The starting design is an 83-residue minibinder directed at a DUF1599 domain-containing protein. How it sits on that target is uncertain, since modelling cannot place it reliably. All structures here are predicted, and each binding outcome is computed from those models rather than measured.

Target sequence: MGEQSKNTDADRFKDITDKMSDTYKRKNHDYGNAFSEMYDELGINYGYGKIREKVNRIKTLKDNEAQVANEPLEDALLDCANYCILTLMEYQKRKEHGTD

Starting design: QSENWTDEGLDVLRDIGDLFEELGKDQRKILRKFARIIRRNRAPEDREKLKEAFSEFIEYLEEKGAPEELIEGLKRIKEKHLN

Predicted complex (target, then binder):
Amino acid sequence: MGEQSKNTDADRFKDITDKMSDTYKRKNHDYGNAFSEMYDELGINYGYGKIREKVNRIKTLKDNEAQVANEPLEDALLDCANYCILTLMEYQKRKEHGTD
Amino acid sequence: QSENWTDEGLDVLRDIGDLFEELGKDQRKILRKFARIIRRNRAPEDREKLKEAFSEFIEYLEEKGAPEELIEGLKRIKEKHLN
């Protein structure tokens, strides 16, 4: 196999998702599964509301020239991705049980 | 199933969920009542009904001696979204 692979993007994707998984495990251990509990009461519209909040924050931050460190935008992007994953997890769990 | 919700109704629902997440599990019955109020009044033409029902339930909770942190949080959500 003499051809070089362009898998740096795949490595970065994996690094991000690994970090997200580690963060999720720590928060679940320390705080319990609060998102799941609220989703049980409020449904997918709670998940969507959290996602929409983060999209609105990204909208504000992407155009802000005073954004020196770029950490607020990165955090908003990660938060948005996290809530999408959390919402998907709750959707899948209920789909598997046939109650949703 | 997705429902036809206003952005305002979704924002109130989200903030209610966040408030009760902070306050813990003992408030689940109250959470369910607010969720029902928001769901029943989710259409744009129901805005005044939503505001009235939200305010009336907060007053009820005050009368029943609900925790001050809950009452203040609910009033903040009302002021933010239902003024």

Each mutant is compared with the parent sequence, meaning the best design so far.

## Asp18Tyr

The predicted consequence of Asp18Tyr is weaker binding. The edit replaces a short acidic side chain in the binder's first helix with a bulky aromatic one. Neither version has a reliable placement, so contacts cannot explain the result. Asp18 stays.

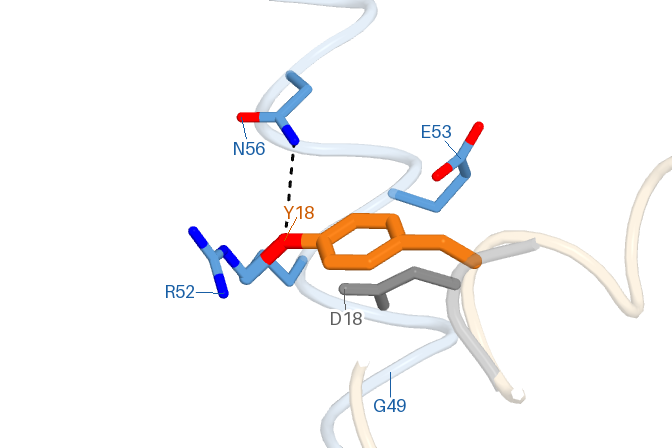
Asp18Tyr, with the old binder laid onto the new pose, shows the old side chain in gray, the new one in orange, and target Gly49, Arg52, Glu53 and Asn56 in blue. Dashes in these pictures mark polar contacts in a single prediction; the discussion ignores those that don't recur across predictions.

## Gly17Asn

In this model, Gly17Asn appears to leave the binder worse at binding the target. Asparagine adds a polar amide where the first helix has no side chain. Crowding is possible, but both poses are too uncertain to show it. Gly17 is kept.

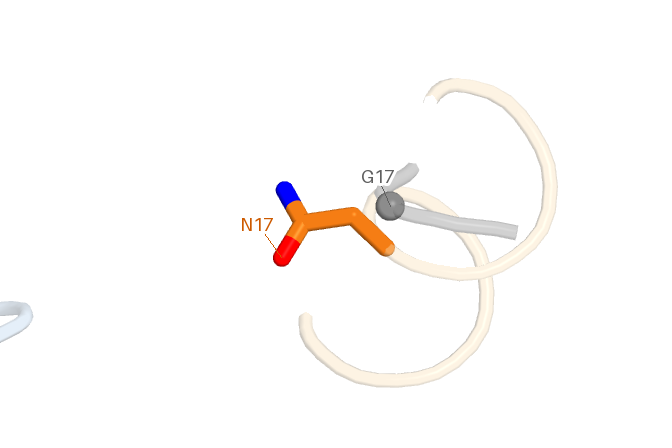
Gly17Asn is shown with the old binder laid onto the new pose and no target residue near enough to draw.

## Leu10Trp

The Leu10Trp mutant is predicted to bind more loosely than the parent sequence. This first-helix position remains hydrophobic but gains a large, rigid ring system. With neither design reliably docked, the cause is unresolved, and Leu10 remains.

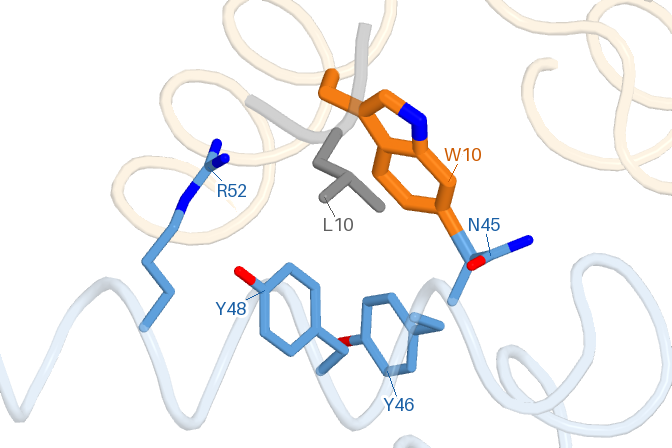
Leu10Trp is shown with target Asn45, Tyr46, Tyr48 and Arg52.

## Arg14Ala

With Arg14Ala, computed binding improves. The binder now takes a well-defined position, with Ala14 of its first helix resting against target Glu53 and making a backbone hydrogen bond to target Lys50.

A long, positive arginine may fit poorly so near that lysine, whereas alanine is small, uncharged and favors a helix. This is an inference, because the arginine's contacts are unknown. The edit joins the parent sequence.

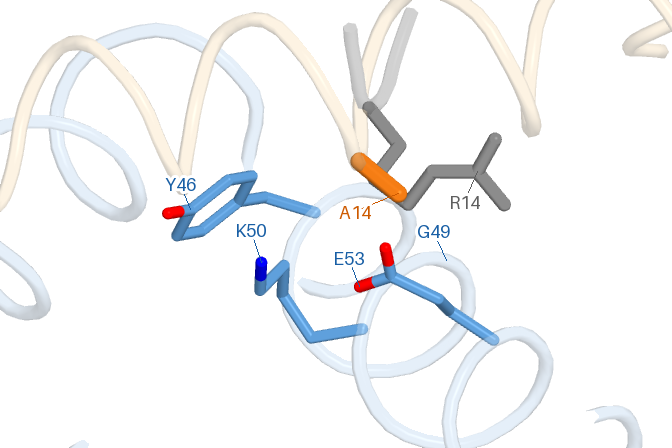
Arg14Ala is shown with target Tyr46, Gly49, Lys50 and Glu53.

## Leu13Val

Leu13Val appears, in the model, to make the design a better binder. In the first helix, leucine lies against target Leu42 and Tyr46, while valine keeps only the Leu42 contact. The shorter hydrophobic side chain may let the helix settle more comfortably, though the contacts alone do not explain the gain. Val13 is carried forward with Ala14.

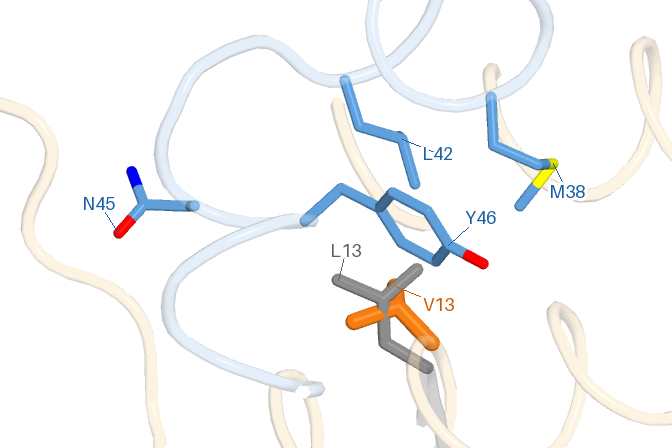
Leu13Val is shown with target Met38, Leu42, Asn45 and Tyr46.

## Gly17Ile

The Gly17Ile mutant is expected to bind far more loosely than the parent sequence. Binder Gly17 just grazes target Met38 and Tyr46, and with isoleucine there the complex is no longer reliably modelled.

Both polar asparagine and hydrophobic isoleucine fare worse than glycine, which suggests a shortage of room where the first helix passes the target. Gly17 stays.

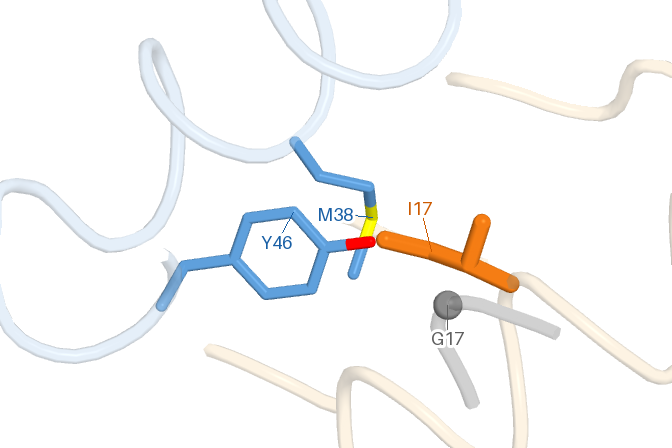
Gly17Ile is shown with the mutant laid onto the earlier pose, beside target Met38 and Tyr46.

## Arg28Leu

For Arg28Leu, the prediction is that binding worsens. Arg28, in the binder's second helix, donates a hydrogen bond to the backbone of target Tyr31. A leucine side chain cannot do this, and it leans on target Ala34 instead.

Elsewhere, binder Lys25 gains contact with target Tyr31 and binder Ala35 with target Glu41, but binder Phe20 loses its packing against target Glu37 and Met38. The lost hydrogen bond and aromatic packing plausibly outweigh the gains. Arg28 is retained.

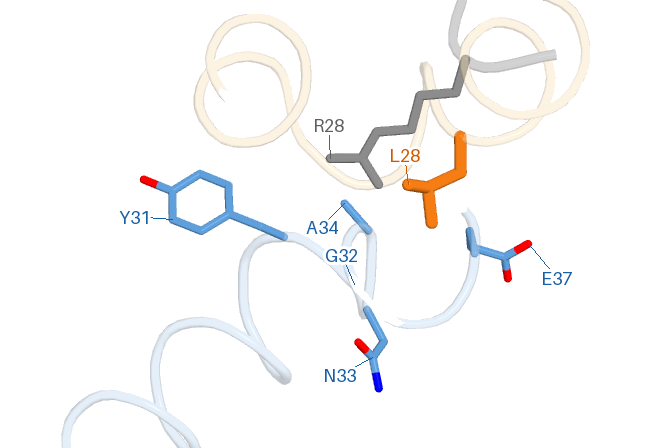
Arg28Leu is shown with target Tyr31, Gly32, Asn33, Ala34 and Glu37.

## Arg36Tyr

As modelled, Arg36Tyr leaves the design less able to bind. Arg36, also in the second helix, lies against target Glu41 and forms a salt bridge with it. Neutral tyrosine finds no lasting partner on the target. Binder Arg28 gains packing against target Glu37, but this apparently fails to make up for the lost charge pair. Arg36 stays.

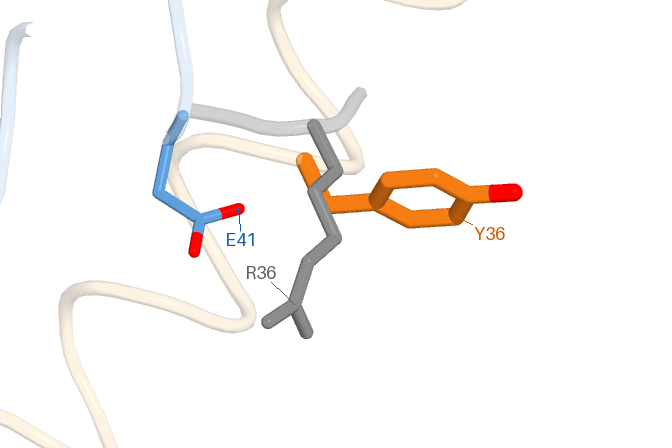
Arg36Tyr is shown with target Glu41.

## Asp7Glu

The Asp7Glu mutant is predicted to bind on par with the parent sequence. Either acid at this first-helix position touches target Arg52 and forms a salt bridge with it, so the extra methylene seems easy to accommodate. Binder Leu10 gains contact with target Asn45, while binder Glu21 loses a hydrogen bond to target Tyr83. The edit is not adopted.

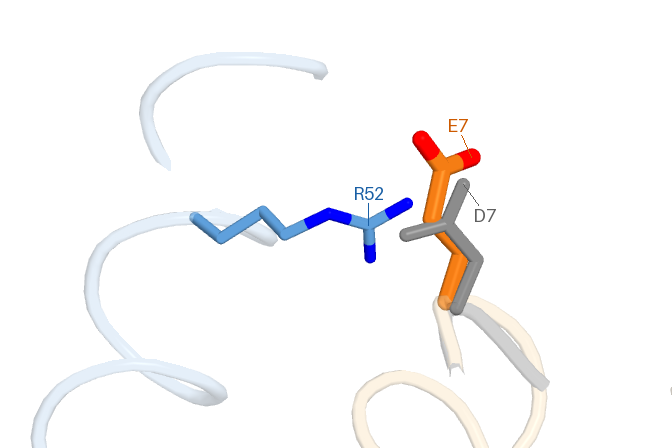
Asp7Glu is shown with target Arg52.

## Leu10Glu

The computed effect of Leu10Glu is a large loss of binding. Binder Leu10 nestles against target Tyr48, whereas the glutamate mutant has no dependable pose. Putting a charge into a hydrophobic contact probably carries a heavy cost in shedding water. Since tryptophan also fares worse, size or shape seems to matter as well. Leu10 is kept.

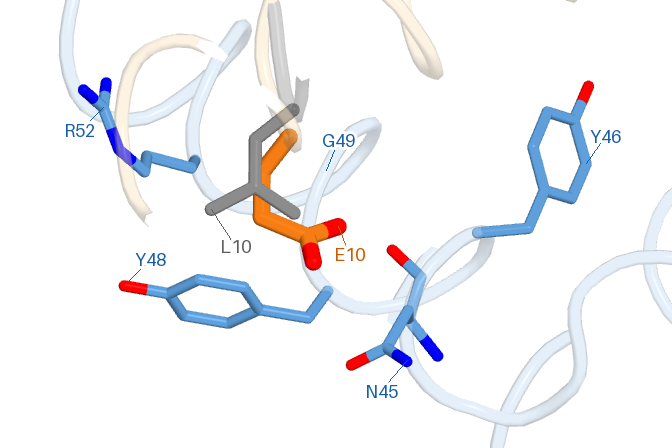
Leu10Glu is shown with target Asn45, Tyr46, Tyr48, Gly49 and Arg52.

## Pro44Leu

In this model, Pro44Leu appears to make the binder far better at binding. Pro44 sits in a binder loop without consistent target contact, and leucine only brushes target Leu42. Elsewhere, binder Leu10 gains packing against target Arg52, and binder Arg32 against target Glu37. Binder Asp7 loses its packing against target Arg52, and binder Glu21 its hydrogen bond to target Tyr83.

So light a touch at position 44 hardly explains so large a gain. Proline restricts the backbone, and replacing it may let the loop seat the helices better. Leu44 enters the parent sequence.

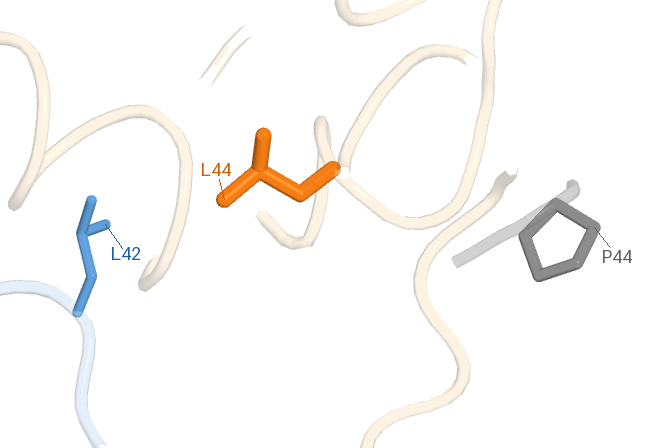
Pro44Leu is shown with the old binder laid onto the new pose, beside target Leu42.

## Asp7Tyr

The Asp7Tyr mutant is expected to bind about as well as the parent sequence. The salt bridge from binder Asp7 to target Arg52 gives way to tyrosine packing against the same residue, while binder Leu10 trades contact with target Arg52 for target Gly49. Aromatic rings often pair well with arginine, which may offset the missing charge. Asp7 remains.

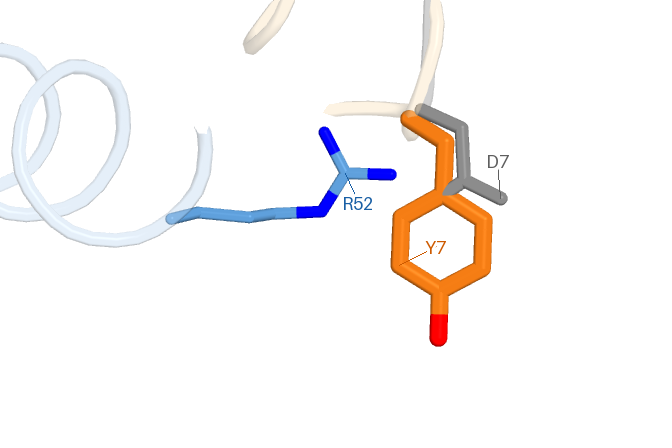
Asp7Tyr is shown with target Arg52.

## Trp5Tyr

With Trp5Tyr, predicted binding holds. Trp5, in a loop near the binder's N-terminus, rests on target Leu42 and Asn45, while the smaller tyrosine reaches only Asn45. The ring's contact with target Leu42 therefore seems dispensable. The parent sequence keeps Trp5.

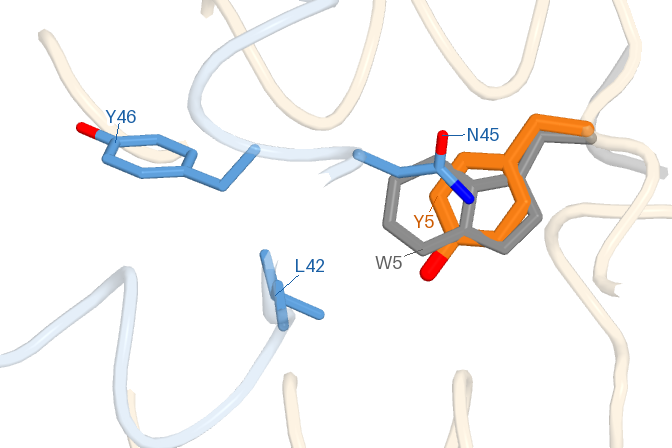
Trp5Tyr is shown with target Leu42, Asn45 and Tyr46.

## Val13Ile

Val13Ile leaves the modelled binder no better or worse at binding. In the current parent sequence, Val13 touches both Leu42 and Tyr46 of the target, and isoleucine does the same. Valine and isoleucine both branch at the beta carbon, unlike leucine, so shape may count for more than size here. Val13 stays.

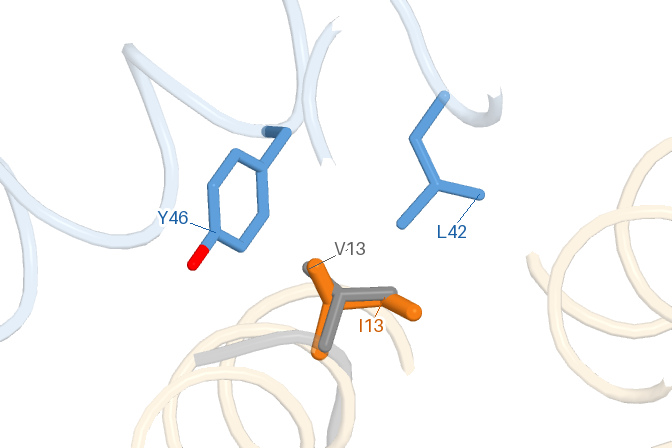
Val13Ile is shown with target Leu42 and Tyr46.

## Arg36Lys

The Arg36Lys mutant is computed to bind much like the parent sequence. The salt bridge from binder Arg36 to target Glu41 dwindles to a glancing contact. Lysine is tolerated where tyrosine is not, which suggests that a positive charge near this acid may suffice without a close pairing. Arg36 is retained.

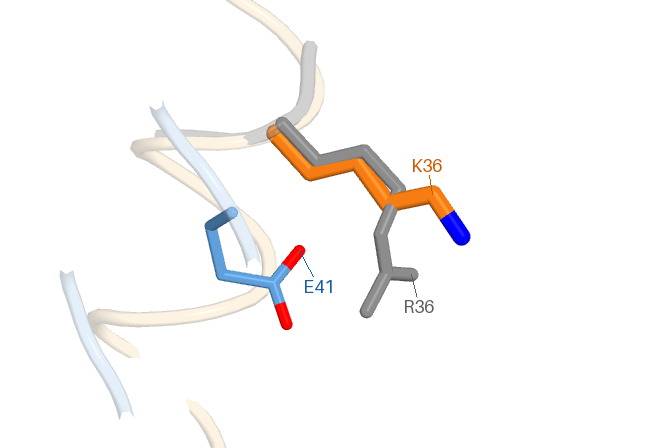
Arg36Lys is shown with target Glu41.

## Asp11Asn

For Asp11Asn, predicted binding is about unchanged. Asp11, in the binder's first helix, forms a salt bridge with target Arg52, and the similarly sized asparagine makes a hydrogen bond to it instead. A neutral polar partner seems adequate, but the edit is not carried forward.

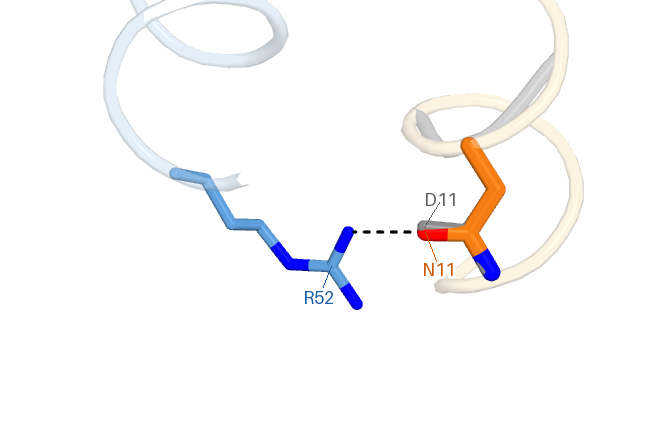
Asp11Asn is shown with target Arg52.

## What the predictions favor

The best design overall carries Leu13Val, Arg14Ala and Pro44Leu. It has a confidently modelled interface and is predicted to bind far better than the starting design.

Final design: QSENWTDEGLDVVADIGDLFEELGKDQRKILRKFARIIRRNRALEDREKLKEAFSEFIEYLEEKGAPEELIEGLKRIKEKHLN

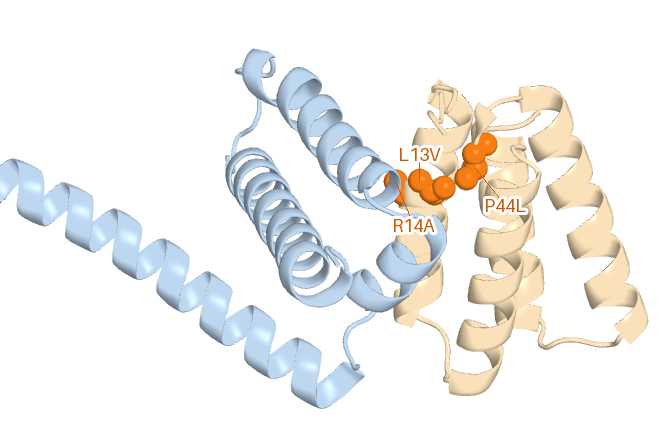
The final complex shows the target in pale blue and the binder in pale orange, with the Leu13Val, Arg14Ala and Pro44Leu side chains as orange spheres.

Along the binder's first helix, the predictions favor moderate hydrophobic side chains followed by very small ones. These are leucine at 10 against target Tyr48, valine or isoleucine at 13 against target Leu42 and Tyr46, alanine at 14 and glycine at 17. Binder Asp18 pairs with target Lys50, which may be why tyrosine suits it less. The partners of target Arg52 are more permissive: aspartate, glutamate or tyrosine at 7, and aspartate or asparagine at 11.

On the second helix, the models favor positive side chains facing the target's acidic patch. Binder Arg28 engages target Glu37 and the Tyr31 backbone, and arginine or lysine at 36 faces target Glu41. Binder Arg32 forms salt bridges with target Glu37, Asp40 and Glu41, binder Arg39 hydrogen-bonds to the target backbone, and first-helix Phe20 covers target Ala34, Glu37 and Met38, though no mutant tests these three. In the binder's loops, either tryptophan or tyrosine serves at 5, and leucine is strongly preferred to proline at 44.

The predictions argue against arginine at 14, added bulk at 17, glutamate or tryptophan at 10, and trading the charged side chains at 18, 28 and 36 for hydrophobic or aromatic ones.